A binder for this site on the ester cyclase of Mycolicibacterium fortuitum faces a mixed chemical problem. The surface is made of loops, short strands and bits of helix, where prolines and aliphatic side chains lie among polar groups, charges and exposed backbone. Nonpolar patches need covering without leaving buried polar atoms unpaired.

The target sequence: MPPKVVDWMSSFMRAFPDMQHRPFQILADDDQAAFLIEITGNHTGSLALSDGNVLPPTGRALKLTISEFWKFTEGKVSEYRVIYDRIEFLAQIGIDAVPAAQ

The starting antibody Fv: VH: EVQLVESGGGLVQPGGSLRLSCAASGFDLDGGLTHWVRQAPGKGLEWVAAIISTNGTTYYADSVKGRFTISADTSKNTAYLQMNSLRAEDTAVYYCSRPETYKGSAVWGQGTLVTVSS VL: DIQMTQSPSSLSASVGDRVTITCRASQDIGGALAWYQQKPGKAPKLLIYSTNKLASGVPSRFSGSRSGTDFTLTISSLQPEDFATYYCQQGSNTYWTFGQGTKVEIK

A model of the two together, with the target as the first chain:
Amino acid sequence: MPPKVVDWMSSFMRAFPDMQHRPFQILADDDQAAFLIEITGNHTGSLALSDGNVLPPTGRALKLTISEFWKFTEGKVSEYRVIYDRIEFLAQIGIDAVPAAQ
Amino acid sequence: EVQLVESGGGLVQPGGSLRLSCAASGFDLDGGLTHWVRQAPGKGLEWVAAIISTNGTTYYADSVKGRFTISADTSKNTAYLQMNSLRAEDTAVYYCSRPETYKGSAVWGQGTLVTVSS
Amino acid sequence: DIQMTQSPSSLSASVGDRVTITCRASQDIGGALAWYQQKPGKAPKLLIYSTNKLASGVPSRFSGSRSGTDFTLTISSLQPEDFATYYCQQGSNTYWTFGQGTKVEIK
């Protein structure tokens, strides 16, 4: 897998050491695959946020649907994309991702 | 105002039992982890136990495993530390604490003293 | 277990001195490191969270930094009220670990 994919996955695996991936829809052709995946886990590790804050474990459960796109070159994964609802993710672990209205 | 208040400390003989309480106000215990930390006289801070209030999952330091039980009653917004088979080395001030949350606010109580002595 | 090795165990300094306290984690904890100040008979007080962020009401003379698994608390100009014991604490998992403490005394 590309190094960037390994770094991304390591961040989530640190925060959710018991994380499970359950693919429930798969579309593929000769050189590409698309997945819908249910991610479950408990927030029992620290989570680094983009603003430099490090959220300590909250103990909250995660249940999130993500989509992944894989591209293959010569039988190896050459591209990996993940798309998910970041606001829903943060809300599930107890972070207010939307600024309060005035 | 976010607060944790410990109670239930006192003098107890070796082999005895004591139950500490950690009452929360200004926030719900449902939203995270609650920790117990102790400090023996003249010594450093030692983590004791933690509980996830929402599902009851518990964690213990090896030094107390099998003797101490952490619990929570979310209807009373209170965590407890049941201490059994107490030993002299359990003598300490016991703090309950909530992990540092987003925005740099950690919650610690003022502590309750437990003295285990003949 | 993640061990936090804190040094020095004590130091003496004068008002106005720059004071540096270090902690080393036995494994990668990311930025999940806090610094606490404790005065006799009081609960620990949070100074620094997330390695380098000041807690509310903490003077700007306190700062934190990181290089790999080495963490540093700096007091740029020691004040009389800063005589206390300082602890680092890792919070990368549910099993908190504290350094053994650094007692800062006035000369």
């Amino acid at each position: 897998m590309p190094p960037k994919v390994v770094d991304w996955m390591s961040s989530f695996m640190r925060a959710f050491p018991d994380m499970q991936h359950r693919p429930f829809q798969i579309l593929a052709d000769d050189d590409q695959a698309a997945f819908l995946i249910e991610i479950t886990g408990n927030h029992t590790g620290s989570l680094a946020l983009s603003d430099g804050n490090v959220l300590p474990p909250t103990g909250r459960a995660l249940k999130l649907t993500i989509s992944e796109f894989w591209k293959f070159t010569e039988g190896k994964v050459s591209e990996y994309r993940v798309i998910y609802d970041r606001i829903e993710f943060l809300a599930q672990i107890g972070i207010d991702a939307v600024p309060a209205a005035q | 105002e976010v607060q944790l208040v410990e109670s239930g400390g006192g003098l107890v003989q070796p082999g005895g039992s004591l139950r500490l309480s950690c009452a929360a106000s200004g926030f719900d215990l449902d939203g995270g982890l609650t920790h117990w930390v102790r400090q023996a006289p003249g010594k450093g801070l030692e983590w004791v136990a933690a509980i996830i209030s929402t599902n009851g999952t518990t964690y213990y330091a090896d030094s107390v495993k099998g003797r101490f039980t952490i619990s929570a009653d979310t209807s009373k917004n209170t965590a407890y530390l049941q201490m059994n088979s107490l030993r002299a080395e359990d003598t300490a001030v016991y703090y309950c604490s909530r992990p540092e949350t987003y925005k740099g606010s950690a919650v610690w109580g003022q502590g309750t003293l437990v003295t285990v002595s003949s | 277990d993640i061990q936090m090795t804190q040094s020095p165990s004590s130091l003496s300094a004068s008002v106005g001195d720059r004071v540096t306290i270090t902690c080393r984690a036995s494994q990668d904890i990311g930025g999940a490191l806090a610094w606490y100040q404790q005065k006799p008979g009081k609960a620990p007080k949070l100074l620094i969270y997330s390695t380098n962020k000041l807690a509310s009401g903490v003077p700007s003379r306190f700062s934190g930094s990181r290089s790999g698994t080495d963490f540093t608390l700096t007091i740029s100009s020691l004040q009389p009220e800063d005589f206390a014991t300082y602890y680092c604490q890792q919070g990368s998992n549910t099993y908190w670990t504290f350094g053994q403490g650094t007692k800062v005394e006035i000369k």

All structures and effects described here are computed by a structural model, plausible but untested by experiment. H: and L: mark the binder's heavy and light chains, each numbered sequentially, and residues without a prefix belong to the target. Each trial is compared with the baseline, the best design so far.

Trial 1 puts valine in place of H:Leu33, which rests on Pro57 and Thr58, and glutamine in place of H:Tyr102, which lies against Leu49 and Asn53 and hydrogen-bonds to Asp51. Computed binding goes up, and the pair enters the baseline. H:Val33 keeps Thr58, which H:Thr101 now also meets, while H:Gln102 switches to hydrogen bonds with the backbone of Gly94 and Asp96. A flexible amide plausibly suits that exposed backbone, though the two effects cannot be separated.

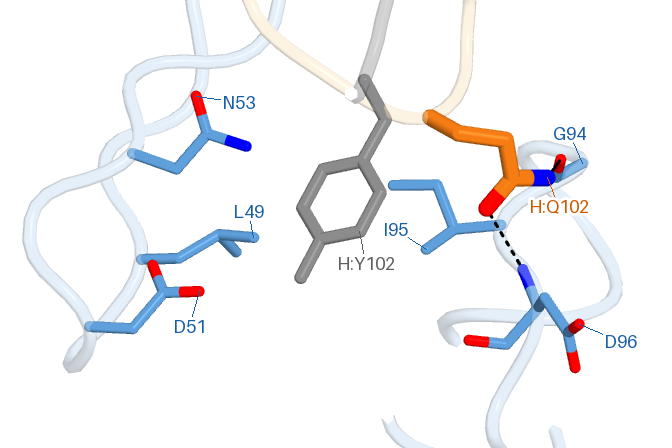
Glutamine in place of H:Tyr102 with Asp51, Asn53, Gly94 and Asp96, the old side chain gray, the new orange and the target blue. Only one of the repeated predictions is pictured each time, with dashes for its possible hydrogen bonds; the text follows the consensus of the predictions, so the two can differ.

Trial 2 tries histidine in place of L:Lys53, which bonds to the Asp51 backbone and lies along Gly52 and Asn53, with methionine in place of L:Asn93, which grazes Thr44, Gly45 and Pro57. This is predicted to diminish binding sharply. Histidine retains only Gly52, methionine gains nothing, and H:Gln102 loses its Gly94 bond. Lysine's reach and charge may matter beside this acidic turn.

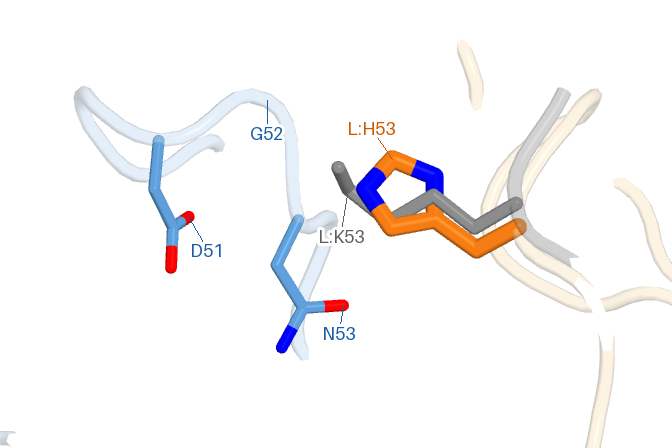
Histidine in place of L:Lys53, with Asp51, Gly52 and Asn53.

In trial 3, asparagine goes in place of H:Gly31, whose backbone bonds to Arg60, and threonine in place of the lightly engaged L:Asn93. Computed binding falls far. The pose shifts: H:Asn31 reaches Arg60 and the Ala61 backbone, and H:Thr54 finds Asn42, but H:Pro99 leaves Pro56, while the Gly94 bond and the salt bridge from L:Asp28 to Arg14 break. The new contacts apparently fail to repay these losses.

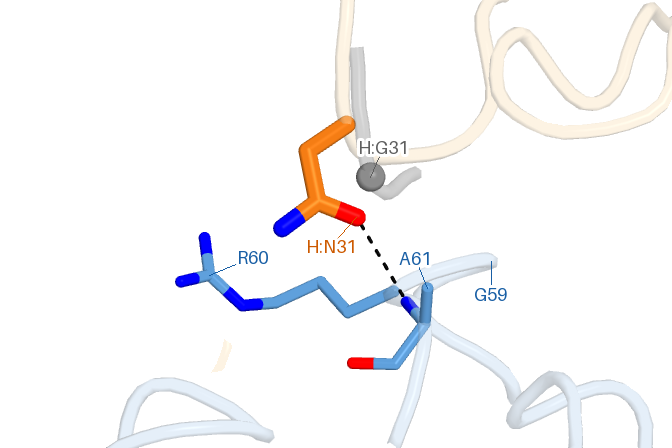
Asparagine in place of H:Gly31, with Gly59, Arg60 and Ala61, the old binder laid onto the new pose.

Trial 4 combines leucine in place of H:Asp30, which has no steady contact, with glycine in place of L:Ser50, which fits against Asn53 and Val54 and hydrogen-bonds to both. Predicted binding drops steeply, and no reliable pose emerges. Losing the serine hydroxyl is the likelier cause, although it is not isolated.

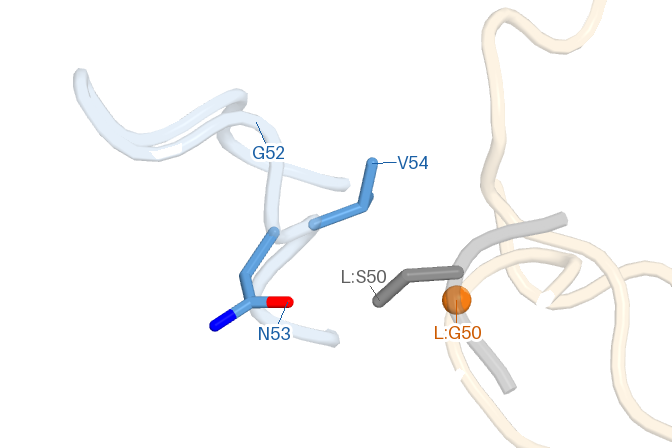
Glycine in place of L:Ser50, with Gly52, Asn53 and Val54.

Trial 5 places tyrosine in place of L:Gly30, which just brushes Arg14. The substitution is predicted to diminish binding greatly. The model cannot settle on a complex, so no contacts explain the loss.

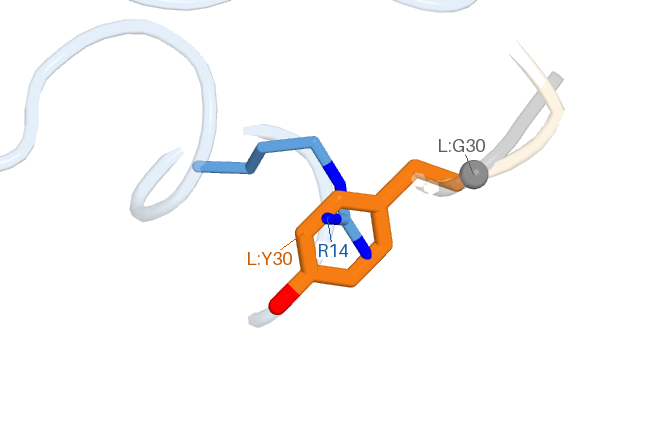
Tyrosine in place of L:Gly30 beside Arg14, laid onto the earlier pose.

Trial 6 tests aspartate in place of L:Ser50, the partner of Asn53 and the Val54 backbone. Computed binding goes far down, leaving the pose uncertain. Like glycine, aspartate lacks a side-chain hydrogen-bond donor, and it probably also presses a charge against the strand.

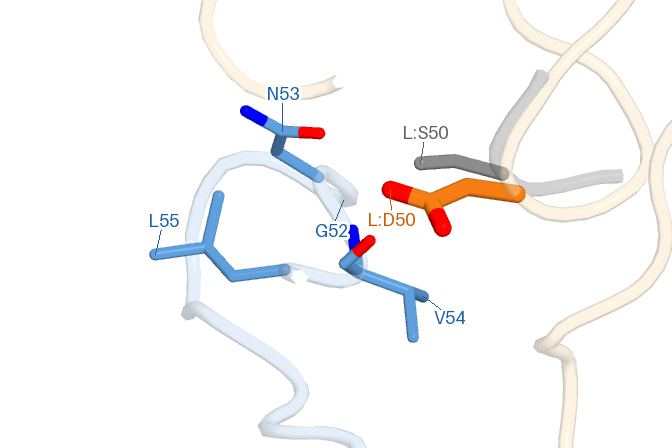
Aspartate in place of L:Ser50, with Asn53 and Val54, laid onto the earlier pose.

Trial 7 introduces tyrosine in place of L:Gly91, which only skims Ser46 and Pro57. This is predicted to boost binding and joins the baseline. L:Tyr91 covers Val54 and Pro56 and hydrogen-bonds to the Val54 backbone, while H:Gln102 sits less closely against Asp96. The ring likely fills empty space over a nonpolar patch as its hydroxyl satisfies the strand's edge.

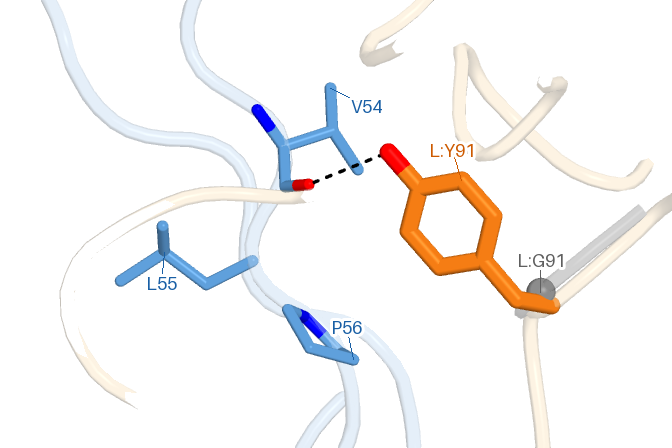
Tyrosine in place of L:Gly91, with Val54, Leu55 and Pro56.

Trial 8 uses valine in place of H:Thr101, which rests on Thr58, methionine in place of H:Gly104, which hovers over Asn53 through Pro56, and tyrosine in place of L:Gly30, near Arg14. Computed binding rises, and all three are carried forward. H:Val101 nestles among Pro56, Thr58 and Ile95, H:Met104 covers Leu55 and Pro56, and L:Tyr30 lies against Arg14. Added nonpolar burial plausibly outweighs the loss of the Gly94 bond and the L:Asp28 salt bridge. No single substitution can take the credit, but the tyrosine that fares badly in trial 5 is evidently tolerated in this setting.

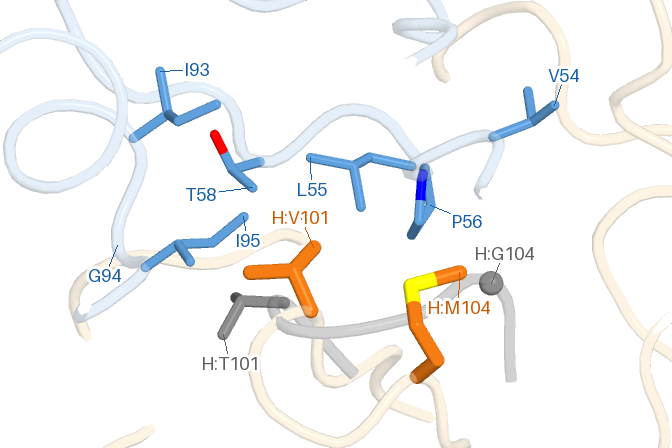
Valine in place of H:Thr101 and methionine in place of H:Gly104, with Leu55, Pro56, Thr58 and Ile95.

Trial 9 pairs phenylalanine in place of L:Tyr30, on Arg14, with aspartate in place of L:Ser50, on Asn53 and Val54. A large fall in predicted binding follows, with no dependable pose. Given trial 6, aspartate is the probable cause.

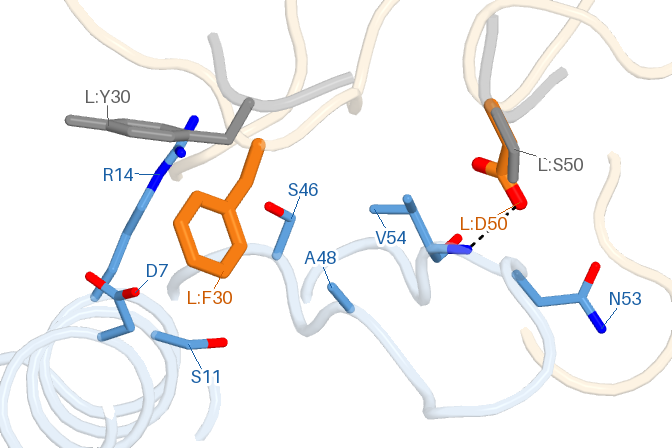
Aspartate in place of L:Ser50 and phenylalanine in place of L:Tyr30, with Arg14, Asn53 and Val54.

Trial 10 has serine in place of H:Gly31, bonded to Arg60, histidine in place of L:Tyr30, against Arg14, and valine in place of L:Thr94, which touches Thr44 and Pro57. Computed binding is about unchanged, so the baseline stands. Serine preserves the backbone bond, histidine still meets Arg14, and valine keeps Pro57 though not Thr44. Most of the original contacts survive, which may explain the tie.

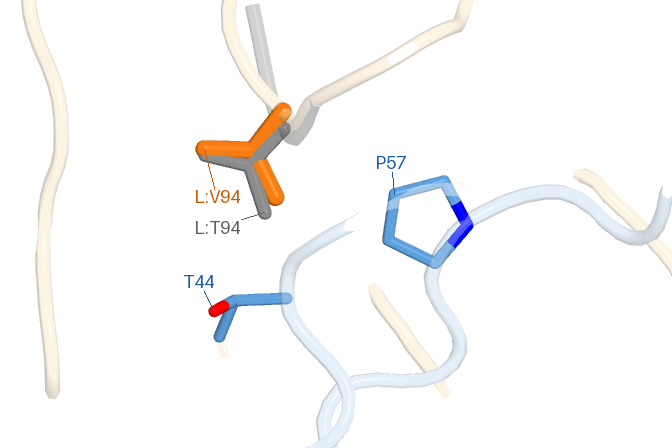
Valine in place of L:Thr94, with Thr44 and Pro57.

Trial 11 sets leucine in place of L:Ile29, which has no steady hold on the target. Predicted binding stays level, and the substitution is not kept. Leucine merely grazes Ser46, and the L:Ser92 backbone gains a bond to that residue, apparently to little effect.

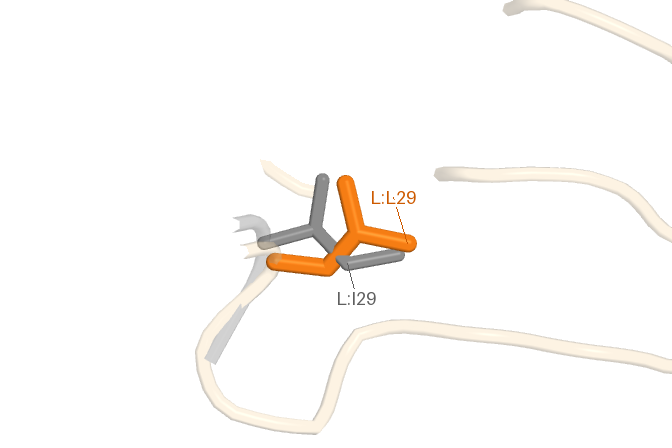
Leucine in place of L:Ile29, with no target residue close enough to draw.

Trial 12 brings aspartate in place of H:Val33, on Thr58, isoleucine in place of H:Met104, on Leu55 and Pro56, and leucine in place of L:Lys53, at the Asp51 turn. Together they are predicted to diminish binding severely, and no credible pose results. A buried charge, a stiffer branched side chain or the missing lysine amine could each be responsible.

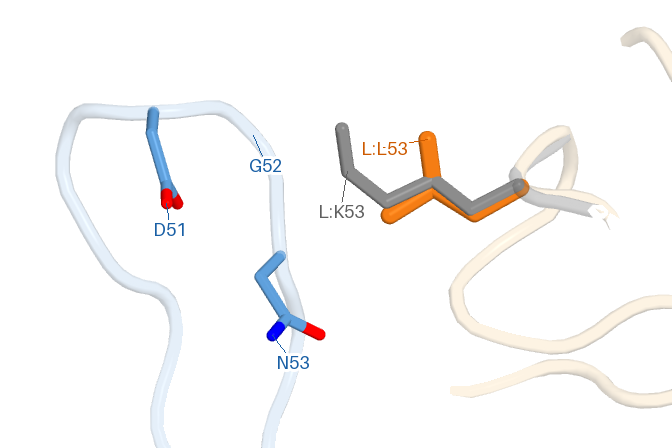
Leucine in place of L:Lys53, with Asp51, Gly52 and Asn53.

Trial 13 examines valine in place of H:Ile52, which sits on Gly59, arginine in place of H:Tyr59, which brushes Thr44, and arginine in place of L:Tyr91, which spans Val54 to Pro56. Computed binding goes down a long way. L:Arg91 keeps only Pro56, H:Val52 hardly reaches Gly59, and H:Arg59 finds no partner. Although H:Thr54 gains a bond to Gly59, the binder's contacts with Arg60 and Ile95 lapse, as does that of H:Val33 with Thr58. A charge probably suits the tyrosine's nonpolar patch poorly, but the blame may be shared.

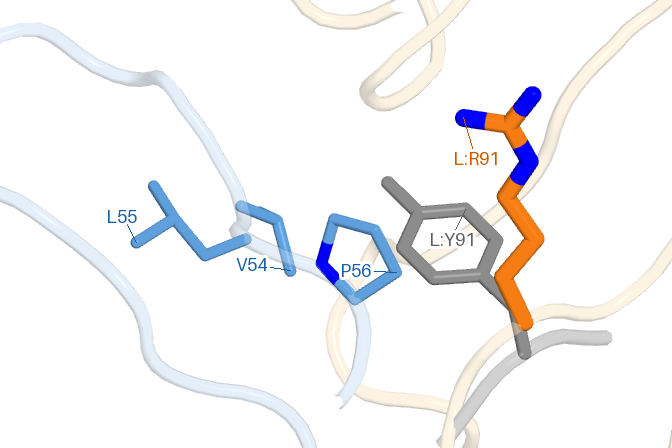
Arginine in place of L:Tyr91, with Val54, Leu55 and Pro56.

Trial 14 puts serine in place of L:Tyr30, against Arg14, and methionine in place of L:Tyr49, a framework residue that skims Asn53. Computed binding holds steady, and the baseline remains. Serine still touches Arg14, the L:Asp28 salt bridge returns, and L:Met49 reaches Pro56, while H:Met104 takes over from L:Lys53 on Asn53. An aromatic ring thus seems dispensable beside Arg14.

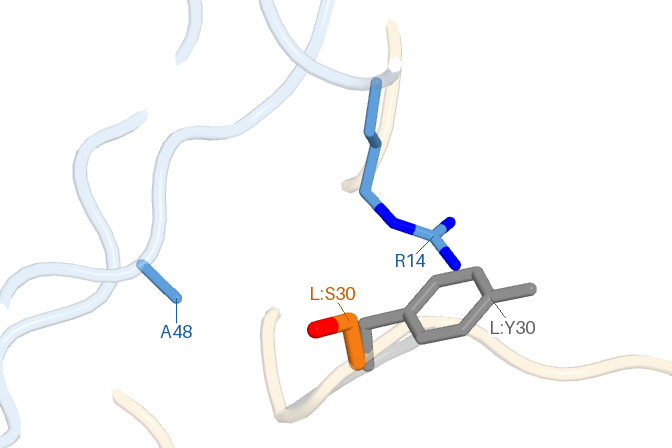
Serine in place of L:Tyr30, with Arg14 and Ala48.

Trial 15 tries asparagine in place of L:Ala32, close to Ser46 and Val54, phenylalanine in place of L:Tyr49, near Asn53, and threonine in place of L:Ser92, which pairs backbone to backbone with Ser46. Predicted binding plunges, and the pose is unresolved. Extra bulk near Ser46 might crowd the loop, but there are no contacts to confirm this.

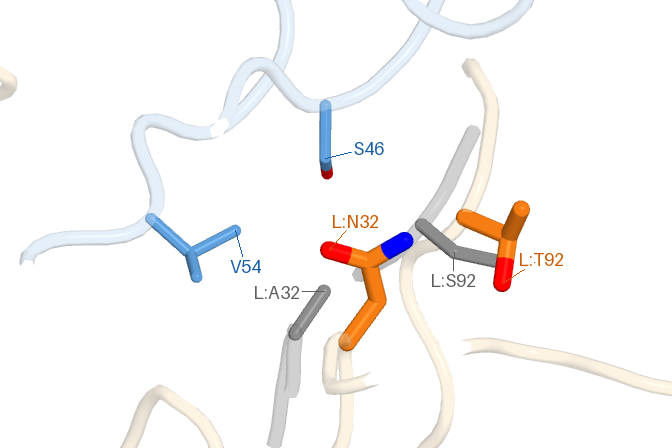
Asparagine in place of L:Ala32 and threonine in place of L:Ser92, with Ser46 and Val54.

In trial 16, leucine goes in place of H:Ile52, on Gly59, and threonine in place of H:Tyr59, at the fringe of Thr44. The pair leaves computed binding much the same and is set aside. Leucine still covers Gly59, seemingly as well as isoleucine does, and threonine's lack of contact appears to cost little.

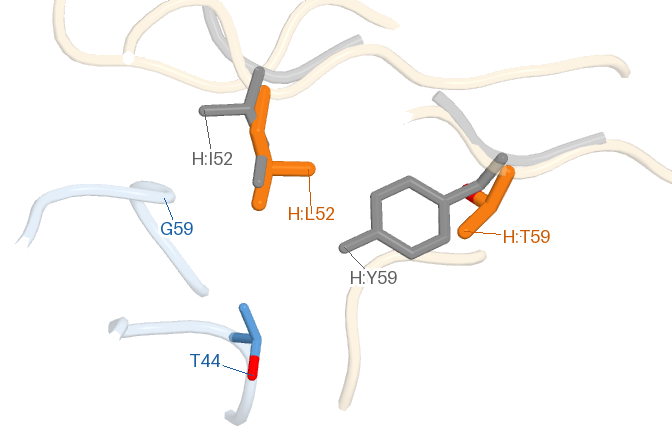
Leucine in place of H:Ile52 and threonine in place of H:Tyr59, with Thr44 and Gly59.

Trial 17 joins histidine in place of H:Tyr59, near Thr44, with isoleucine in place of L:Tyr91, which covers Val54 to Pro56 and bonds to the Val54 backbone. Computed binding goes down. Histidine makes no steady contact, isoleucine holds only Pro56, and H:Met104 slips from Pro56 to Asn53. Since trial 16 suggests H:Tyr59 is expendable, the likely cost is the lost ring and hydroxyl of L:Tyr91.

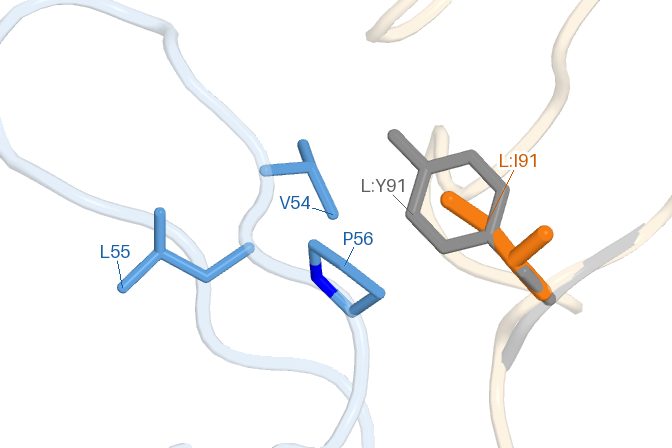
Isoleucine in place of L:Tyr91, with Val54, Leu55 and Pro56.

Trial 18 has aspartate in place of H:Gly31, bonded to Arg60, isoleucine in place of H:Gln102, bonded to the Asp96 backbone, and aspartate in place of L:Asn93, loosely near Thr44, Gly45 and Pro57. The set is predicted to diminish binding. Both hydrogen bonds vanish and the new side chains only graze the target, while H:Met104 leaves Pro56 and L:Thr94 leaves Pro57. Gains elsewhere at Thr44, Ser46 and Leu55 apparently do not compensate.

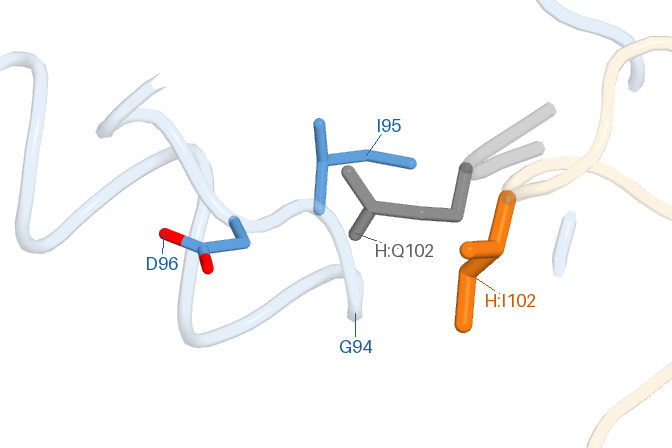
Isoleucine in place of H:Gln102, with Gly94, Ile95 and Asp96.

The best design is the baseline from trial 8, carrying H:Val33, H:Val101, H:Gln102, H:Met104, L:Tyr30 and L:Tyr91. Its interface is modelled with confidence, and its predicted binding far exceeds that of the start.

Its sequence: VH: EVQLVESGGGLVQPGGSLRLSCAASGFDLDGGVTHWVRQAPGKGLEWVAAIISTNGTTYYADSVKGRFTISADTSKNTAYLQMNSLRAEDTAVYYCSRPEVQKMSAVWGQGTLVTVSS VL: DIQMTQSPSSLSASVGDRVTITCRASQDIYGALAWYQQKPGKAPKLLIYSTNKLASGVPSRFSGSRSGTDFTLTISSLQPEDFATYYCQQYSNTYWTFGQGTKVEIK

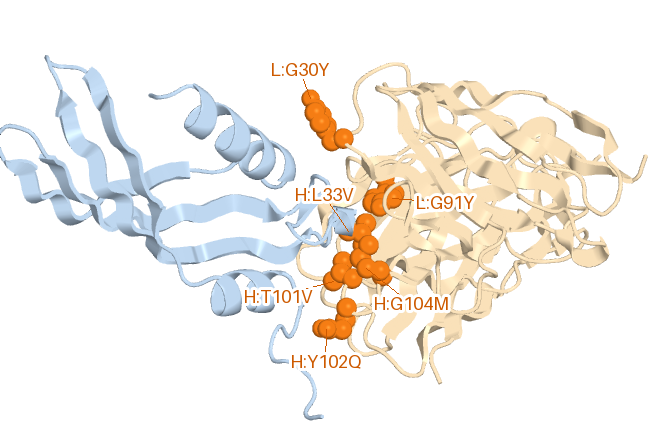
The final complex, target pale blue and binder pale orange, with side chains that differ from the start as orange spheres.

The predictions favor a binder that covers the target's stretch from Val54 to Thr58, together with Ile95, with largely nonpolar side chains: H:Val33, H:Pro99, H:Val101, H:Met104 and L:Tyr91, the last having the clearest individual support. Around this core they favor hydrogen bonds to exposed backbone, from the hydroxyls of L:Ser50 and L:Tyr91 to Val54, the long amine of L:Lys53 to Asp51 and the amide of H:Gln102 to Asp96. Small residues at H:31 and L:92 keep backbone bonds to Arg60 and Ser46, and isoleucine or leucine at H:52 covers Gly59. Positions L:29, H:59 and, in the final setting, L:30 appear more permissive. The clearest thing to avoid is aspartate at L:50. With less certainty, since the substitutions come in groups, the predictions also disfavor removing donors that bond to the target's backbone, putting charge in the nonpolar core and adding bulk beside Ser46.